User: The target is a carboxymuconolactone decarboxylase-like domain-containing protein from Bacilli.

Target sequence: MVKNPAFEEFKETFPESGVLFGELFNTVAGVALDEKTKQLVYLGILTTVRYAPAVRVHIHKALEAGATKEEIQEAMMLTIPAGGLCNFLAVFPDVKDELQR

Starting nanobody, numbered sequentially along the chain: QVQLVETGGGLVQPGGSLRLSCTASGFPFASKFMNWVRQAPGKGLEWLSGIQGFISSDYYVDSVKGRFTISRDNAKNTLYLQMNSLQPDDTAVYFCARFEGVLPLRGSPRDYWGQGTQVTVSS

Backbone model:
């Protein structure tokens, strides 16, 4: 399982906040969107905030949920017009690495 | 209707290992925070571990860190607990649970529990 080391350290250092953050997803990751769609939307958000370690994790979650490499790339490319090319380029090497596996 | 069914319990010698399974139905398992809780003879409920399905984040009480591993298979709607280096004080009924509360340690009237599976660690 691919993990984000900074998030693992966050959970270790702030265990109650770590659990609360996990619990938050029970409400915000609802049932209206299927699992693939939720993962693709989340990847777009992570791209706009340039958080490459989480992008690596959620590429695998999207693949597990049945997303294709092409769907993942398109979801992330869609961030460029409103989120900016620089945000996309900041995570693009990580995307290439994870999709090349 | 929410249903949780635990399997995989049994008798094991000290130092041994067991893998517990919990099959879930009646709710959207893939994005829910799922938990393992145990109750030793004559003791209260002890939360052991939890895992968030959307972010795949796992959580452990200190006493089982390094020995127990929680995992899930969203395609099979199944939660797992791999228990290694078992000792006699791990003897308990083990429950799979979905809590409606914000924190695993906070109960809710809408919490859902399995029937439990007995784990006995004895020479």
């Amino acid at each position: 399982m691919v993990k984000n080391p900074a998030f693992e350290e966050f959970k270790e250092t702030f265990p109650e906040s770590g659990v609360l953050f996990g619990e938050l997803f029970n409400t915000v990751a609802g049932v209206a969107l299927d699992e693939k769609t939720k993962q693709l939307v989340y990847l777009g958000i992570l791209t706009t905030v340039r958080y490459a370690p989480a992008v690596r994790v959620h590429i695998h979650k999207a693949l597990e949920a049945g997303a294709t490499k092409e769907e993942i790339q398109e979801a992330m490319m869609l961030t460029i017009p409103a989120g900016g090319l620089c945000n996309f380029l900041a995570v693009f090497p990580d995307v290439k690495d994870e999709l090349q596996r | 209707q929410v249903q949780l069914v635990e399997t995989g319990g049994g008798l094991v010698q000290p130092g041994g290992s067991l893998r517990l399974s919990c099959t879930a139905s009646g709710f959207p398992f893939a994005s829910k925070f799922m938990n393992w809780v145990r109750q030793a003879p004559g003791k209260g409920l002890e939360w052991l571990s939890g895992i968030q399905g959307f972010i795949s984040s796992d959580y452990y009480v200190d006493s089982v860190k390094g020995r127990f591993t929680i995992s899930r298979d969203n395609a099979k709607n199944t939660l797992y607990l791999q228990m290694n280096s078992l000792q006699p004080d791990d003897t308990a009924v083990y429950f799979c649970a979905r809590f409606e509360g914000v924190l695993p340690l906070r109960g809710s009237p809408r919490d859902y529990w399995g029937q439990g599976t007995q784990v006995t660690v004895s020479s």

Model: Every structure and binding outcome here is predicted rather than measured.

User: In the binder's CDR2, Phe54 lies against target Phe25, Ala29, Lys38, Gln39, Tyr42 and His58, and its backbone hydrogen-bonds to Gln39. What does Phe54Arg do?

Model: Predicted binding is greatly reduced, and the variant cannot be placed reliably on the target. Arginine probably brings an unwelcome positive charge into a partly aromatic pocket beside target Lys38.

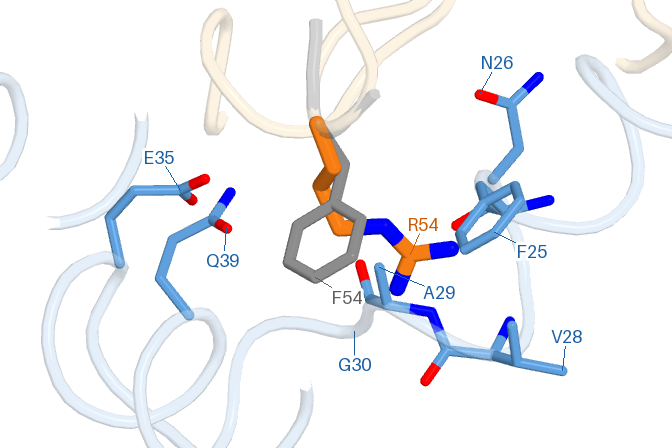
Phe54Arg overlaid on the parent's pose, with the old side chain gray, the new one orange, and target residues including Phe25, Ala29 and Gln39 blue. Only one of the repeated predictions is pictured each time, with dashes for its possible hydrogen bonds; the text counts only contacts that most of the models share.

User: Gly101 in CDR3 only grazes target Glu23. What about Gly101Arg?

Model: Predicted affinity increases, and this variant becomes the parent. Arg101 forms a salt bridge with Glu23, which seems to outweigh the contacts lost between binder Leu103 and Pro104 and target Leu20 and Val19.

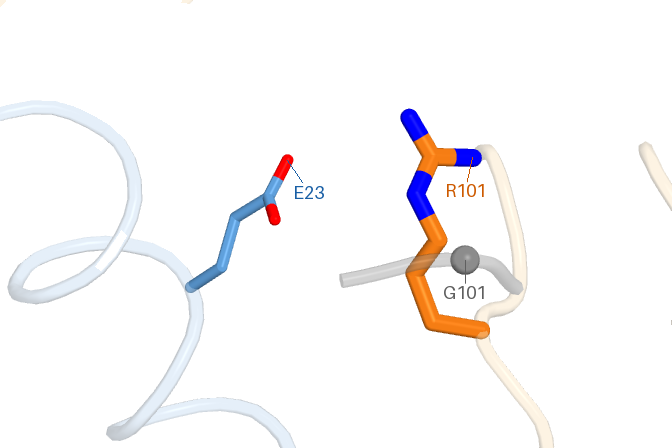
Gly101Arg beside target Glu23.

User: Gln52 in CDR2 rests on target Gly22 and Phe25, hydrogen-bonding to Asn26 and the Gly22 backbone. How does Gln52Tyr fare?

Model: It is a far poorer predicted binder, with no dependable binding mode. A rigid ring may be too bulky this close to the target helix, and it cannot reproduce the amide's hydrogen bonds.

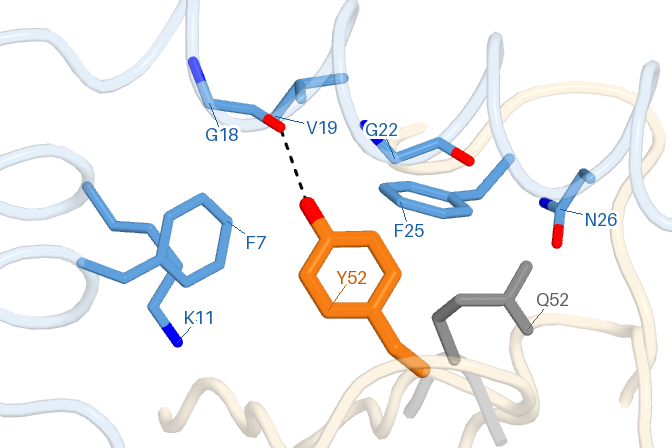
Gln52Tyr with target residues including Gly22, Phe25 and Asn26.

User: Ile55 in CDR2 nestles against target Phe7, Phe21 and Phe25. What happens with Ile55Phe?

Model: The edit is predicted to weaken binding sharply. No trustworthy pose emerges, so the likely explanation rests on shape: this aromatic cluster accommodates a branched aliphatic side chain but may lack room for another ring.

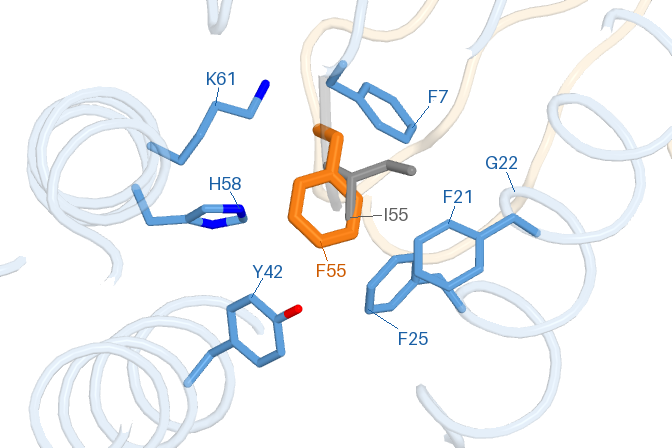
Ile55Phe with target residues including Phe7, Phe21 and Phe25.

User: Asp58 in CDR2 makes salt bridges with target Lys3 and Lys11 and a backbone hydrogen bond to Lys11, while sitting near the like-charged Glu8. And Asp58Gln?

Model: Predicted affinity decreases steeply, leaving the binder's placement uncertain. Attraction to the lysines probably matters more than any repulsion from Glu8.

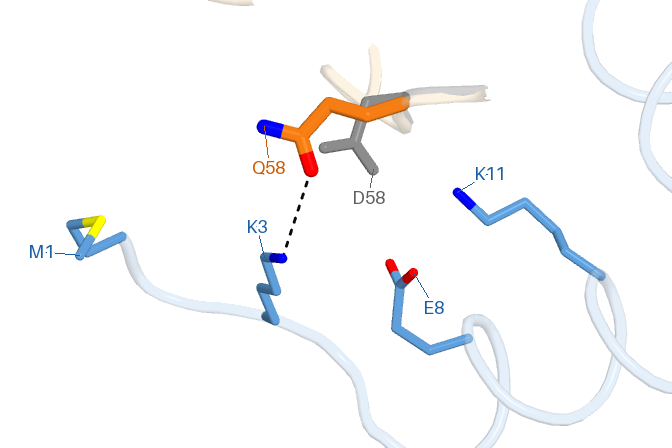
Asp58Gln with target Met1, Lys3, Glu8 and Lys11.

User: Next along CDR2, Tyr59 covers target Lys11, Gly18 and Val19 and hydrogen-bonds to the Gly18 backbone. What does Tyr59Gln give?

Model: It is predicted to bind more weakly, with no well-defined pose. Glutamine can still hydrogen-bond, but presumably cannot replace a broad ring lying over the helix surface that glycine leaves open.

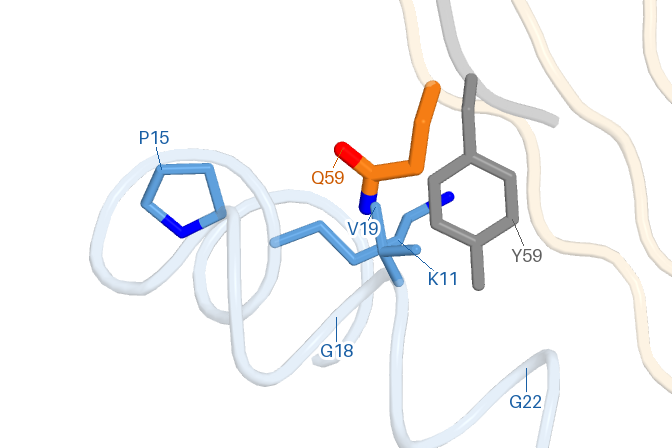
Tyr59Gln with target residues including Lys11, Gly18 and Val19.

User: In CDR1, Phe33 sits on target Gly22 and Glu23, and its backbone hydrogen-bonds to Asn26. How about Phe33Gln?

Model: Predicted binding is reduced. Gln33 only brushes Asn26, and binder Lys32, Ile55 and Ser56 lose their respective contacts with target Asn26, Phe21 and Lys61. The ring may help seat both CDR1 and CDR2.

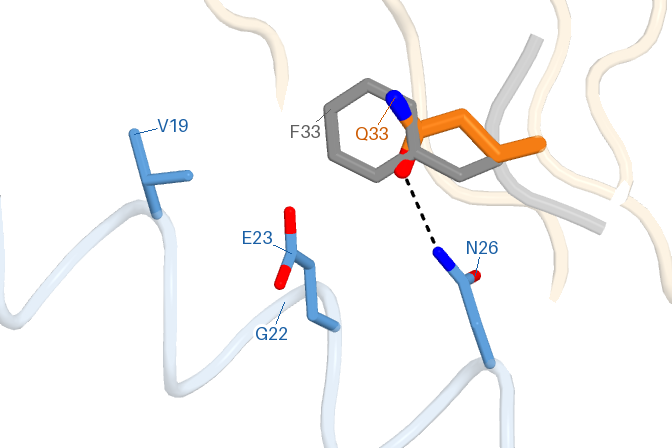
Phe33Gln with target Val19, Gly22, Glu23 and Asn26.

User: Ser56 in CDR2 touches target Met1 and hydrogen-bonds to Lys61. What follows from Ser56Asp?

Model: Predicted binding is greatly improved, so Asp56 joins Arg101 in the parent. It keeps the Met1 contact and forms a salt bridge with Lys61, the likely source of the gain despite target Glu64 nearby. Elsewhere, binder Ile55 reaches target His58, and binder Val102 touches target Val19 and makes a backbone hydrogen bond to Glu23. Binder Gln52 loses its hydrogen bond to target Gly22.

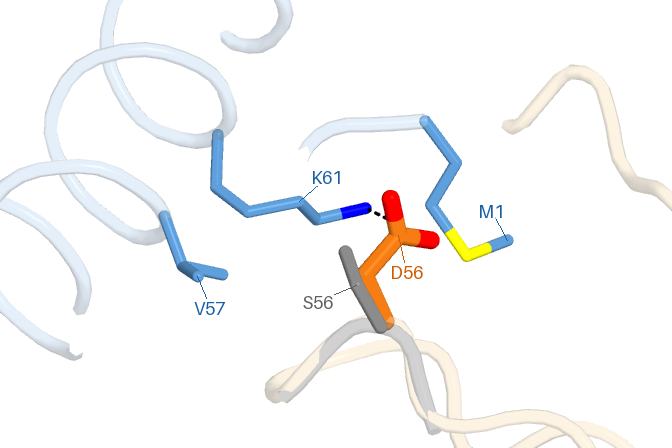
Ser56Asp with target Met1, Val57 and Lys61.

User: Binder Gln52 still contacts target Gly22 and Phe25 and hydrogen-bonds to Asn26. What about Gln52Glu?

Model: This is a poorer predicted binder. Glu52 hardly meets Gly22 or Phe25, and the Asn26 bond is gone. Binder Ile55 also trades target Phe21 for Val57. Since glutamate is about the same size, the site appears to prefer a neutral amide that can donate a hydrogen bond.

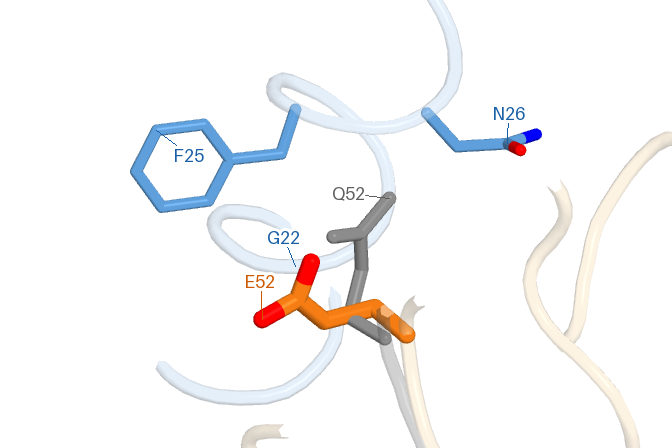
Gln52Glu with target Gly22, Phe25 and Asn26.

User: Pro104 in CDR3 has no consistent target contact in this parent. What does Pro104Tyr do?

Model: Predicted binding is essentially unchanged, and the parent keeps proline. Tyr104 finds no lasting partner either, which may explain the tolerance. Binder Leu103 picks up target Glu16 and Leu20 without evident benefit.

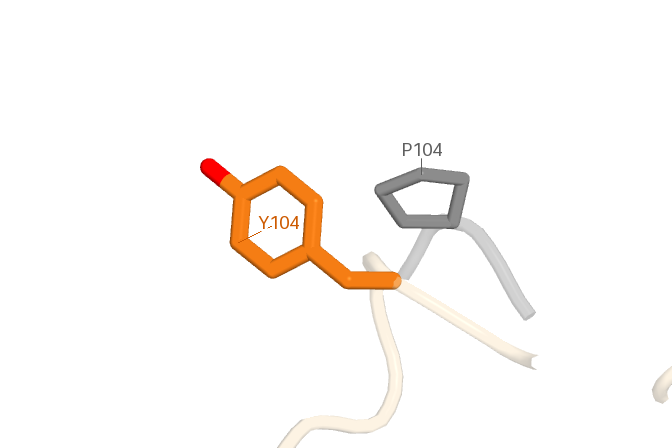
Pro104Tyr, with no target residue close enough to draw.

User: Ala30 in CDR1 leans on target Glu35. How does Ala30Ser compare?

Model: Predicted affinity decreases. Ser30 keeps only a faint contact with Glu35. Its hydroxyl may be costly to remove from water without a hydrogen bond in return.

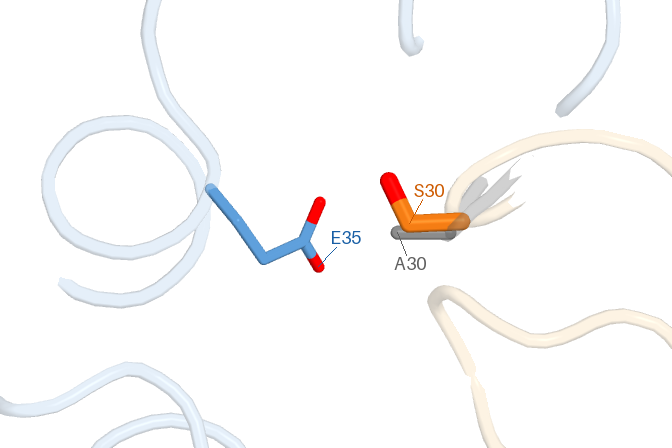
Ala30Ser beside target Glu35.

User: Binder Asp56 touches target Met1 and pairs with Lys61, close to Glu64. What happens with Asp56Asn?

Model: The variant is predicted to bind more weakly. Asn56 contacts target Met1, Val2 and Val57 and hydrogen-bonds to Lys61 and the Val2 backbone, but the salt bridge disappears, as do contacts from binder Val102 and Leu103. Both serine and asparagine hydrogen-bond to Lys61 yet trail aspartate, suggesting that the charge matters.

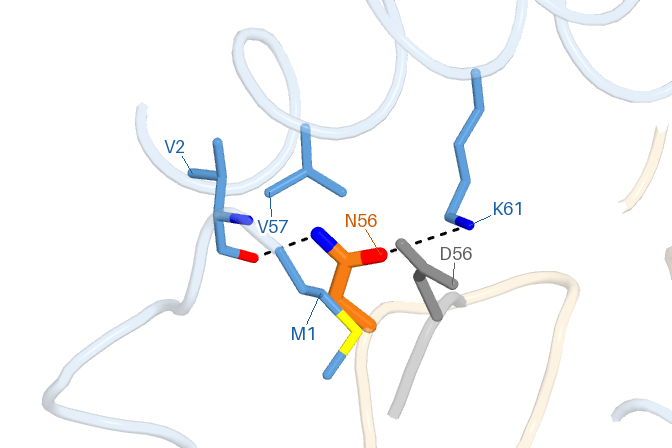
Asp56Asn with target Met1, Val2, Val57 and Lys61.

User: Phe99 in CDR3 makes no persistent contact with the target. And Phe99Leu?

Model: It is predicted to strengthen binding, and Leu99 is carried into the parent. The leucine only skims target Asn26, while binder Val102 loses target Val19, so the contacts do not explain the gain.

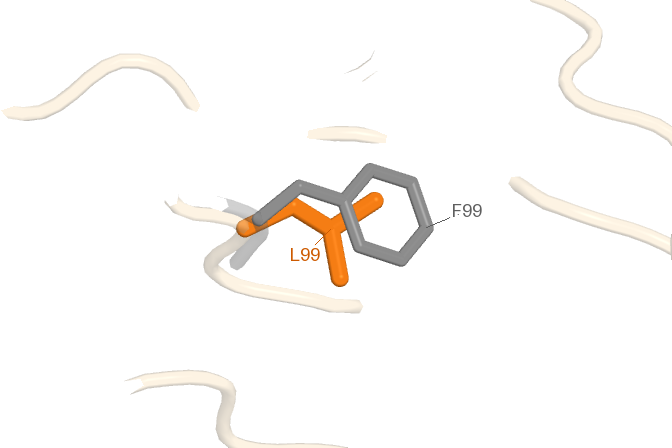
Phe99Leu, with no target residue near enough to show.

User: In this parent, binder Gln52 retains its contacts with target Gly22 and Phe25 and its bond to Asn26, while binder Ile55 touches target Phe7, Phe21, Phe25 and His58. What does Ile55Pro do?

Model: Predicted binding is severely reduced, and no reliable complex emerges. Proline probably fills the aromatic cluster poorly and constrains the CDR2 backbone. As with phenylalanine, being nonpolar does not seem to be enough.

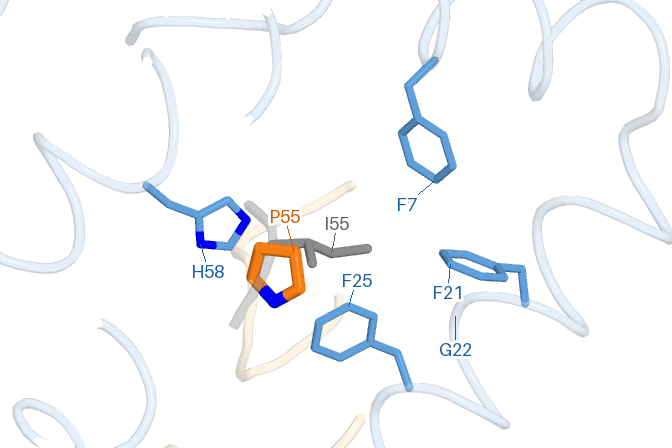
Ile55Pro with target Phe7, Phe21, Gly22, Phe25 and His58.

User: How does Gln52Tyr fare on the current parent, replacing the glutamine that meets target Gly22, Phe25 and Asn26?

Model: It is again predicted to bind much more weakly. Tyr52 lies against target Gly22 and Glu23 and hydrogen-bonds to the Glu23 backbone, giving up Phe25 and Asn26. Binder Ala30, Phe33 and Phe54 lose target Glu35, Gly22 and Ala29 respectively, suggesting that the ring pushes the surrounding interface out of place.

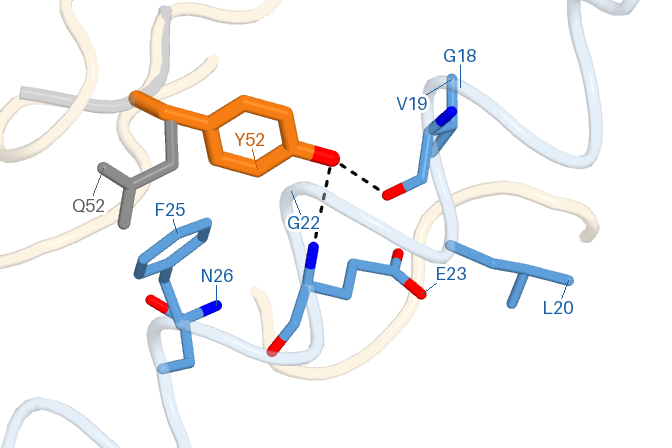
Gln52Tyr with target residues including Gly22, Glu23, Phe25 and Asn26.

User: Pro28 in CDR1 rests against Val31 in a target loop. What about Pro28Ala?

Model: Predicted affinity stays about level, and the parent is retained. Ala28 scarcely reaches Val31, while binder Ser31 gains a hydrogen bond to target Glu35. Either the proline contact is minor or the new bond offsets its loss.

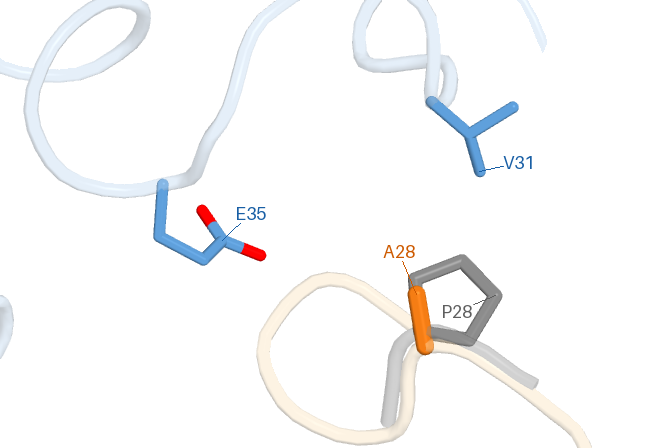
Pro28Ala with target Val31 and Glu35.

User: Which design is best overall?

Model: Ser56Asp/Phe99Leu/Gly101Arg, a far better predicted binder than the starting nanobody, with a confidently modelled interface.

Its sequence is: QVQLVETGGGLVQPGGSLRLSCTASGFPFASKFMNWVRQAPGKGLEWLSGIQGFIDSDYYVDSVKGRFTISRDNAKNTLYLQMNSLQPDDTAVYFCARLERVLPLRGSPRDYWGQGTQVTVSS

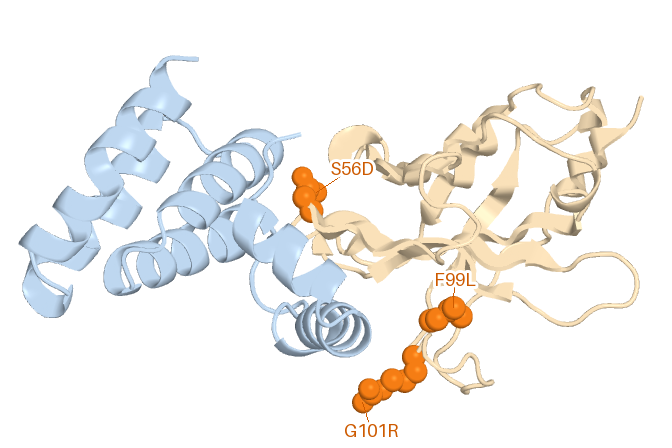
The whole final complex, with the target pale blue, the binder pale orange and the side chains of Ser56Asp/Phe99Leu/Gly101Arg as orange spheres.

User: What does this target want from a binder?

Model: The predictions favor an interface centered on CDR2. The binder's position 54 suits an aromatic ring beside target Phe25 and Tyr42, position 55 a branched aliphatic side chain against the phenylalanine cluster, and position 52 a neutral amide facing target Asn26. Rings at binder positions 33 and 59 cover the target helix at Gly22 and Gly18.

Around that core, they favor complementary charges: binder Asp56 for target Lys61, binder Asp58 for target Lys3 and Lys11, and binder Arg101 for target Glu23. In the binder, alanine is preferred to serine at 30 and leucine to phenylalanine at 99, while 28 and 104 tolerate the edits tried.

They argue against neutralizing either aspartate, replacing the interface rings with polar or charged side chains, adding bulk or negative charge at 52, and putting phenylalanine or proline at 55.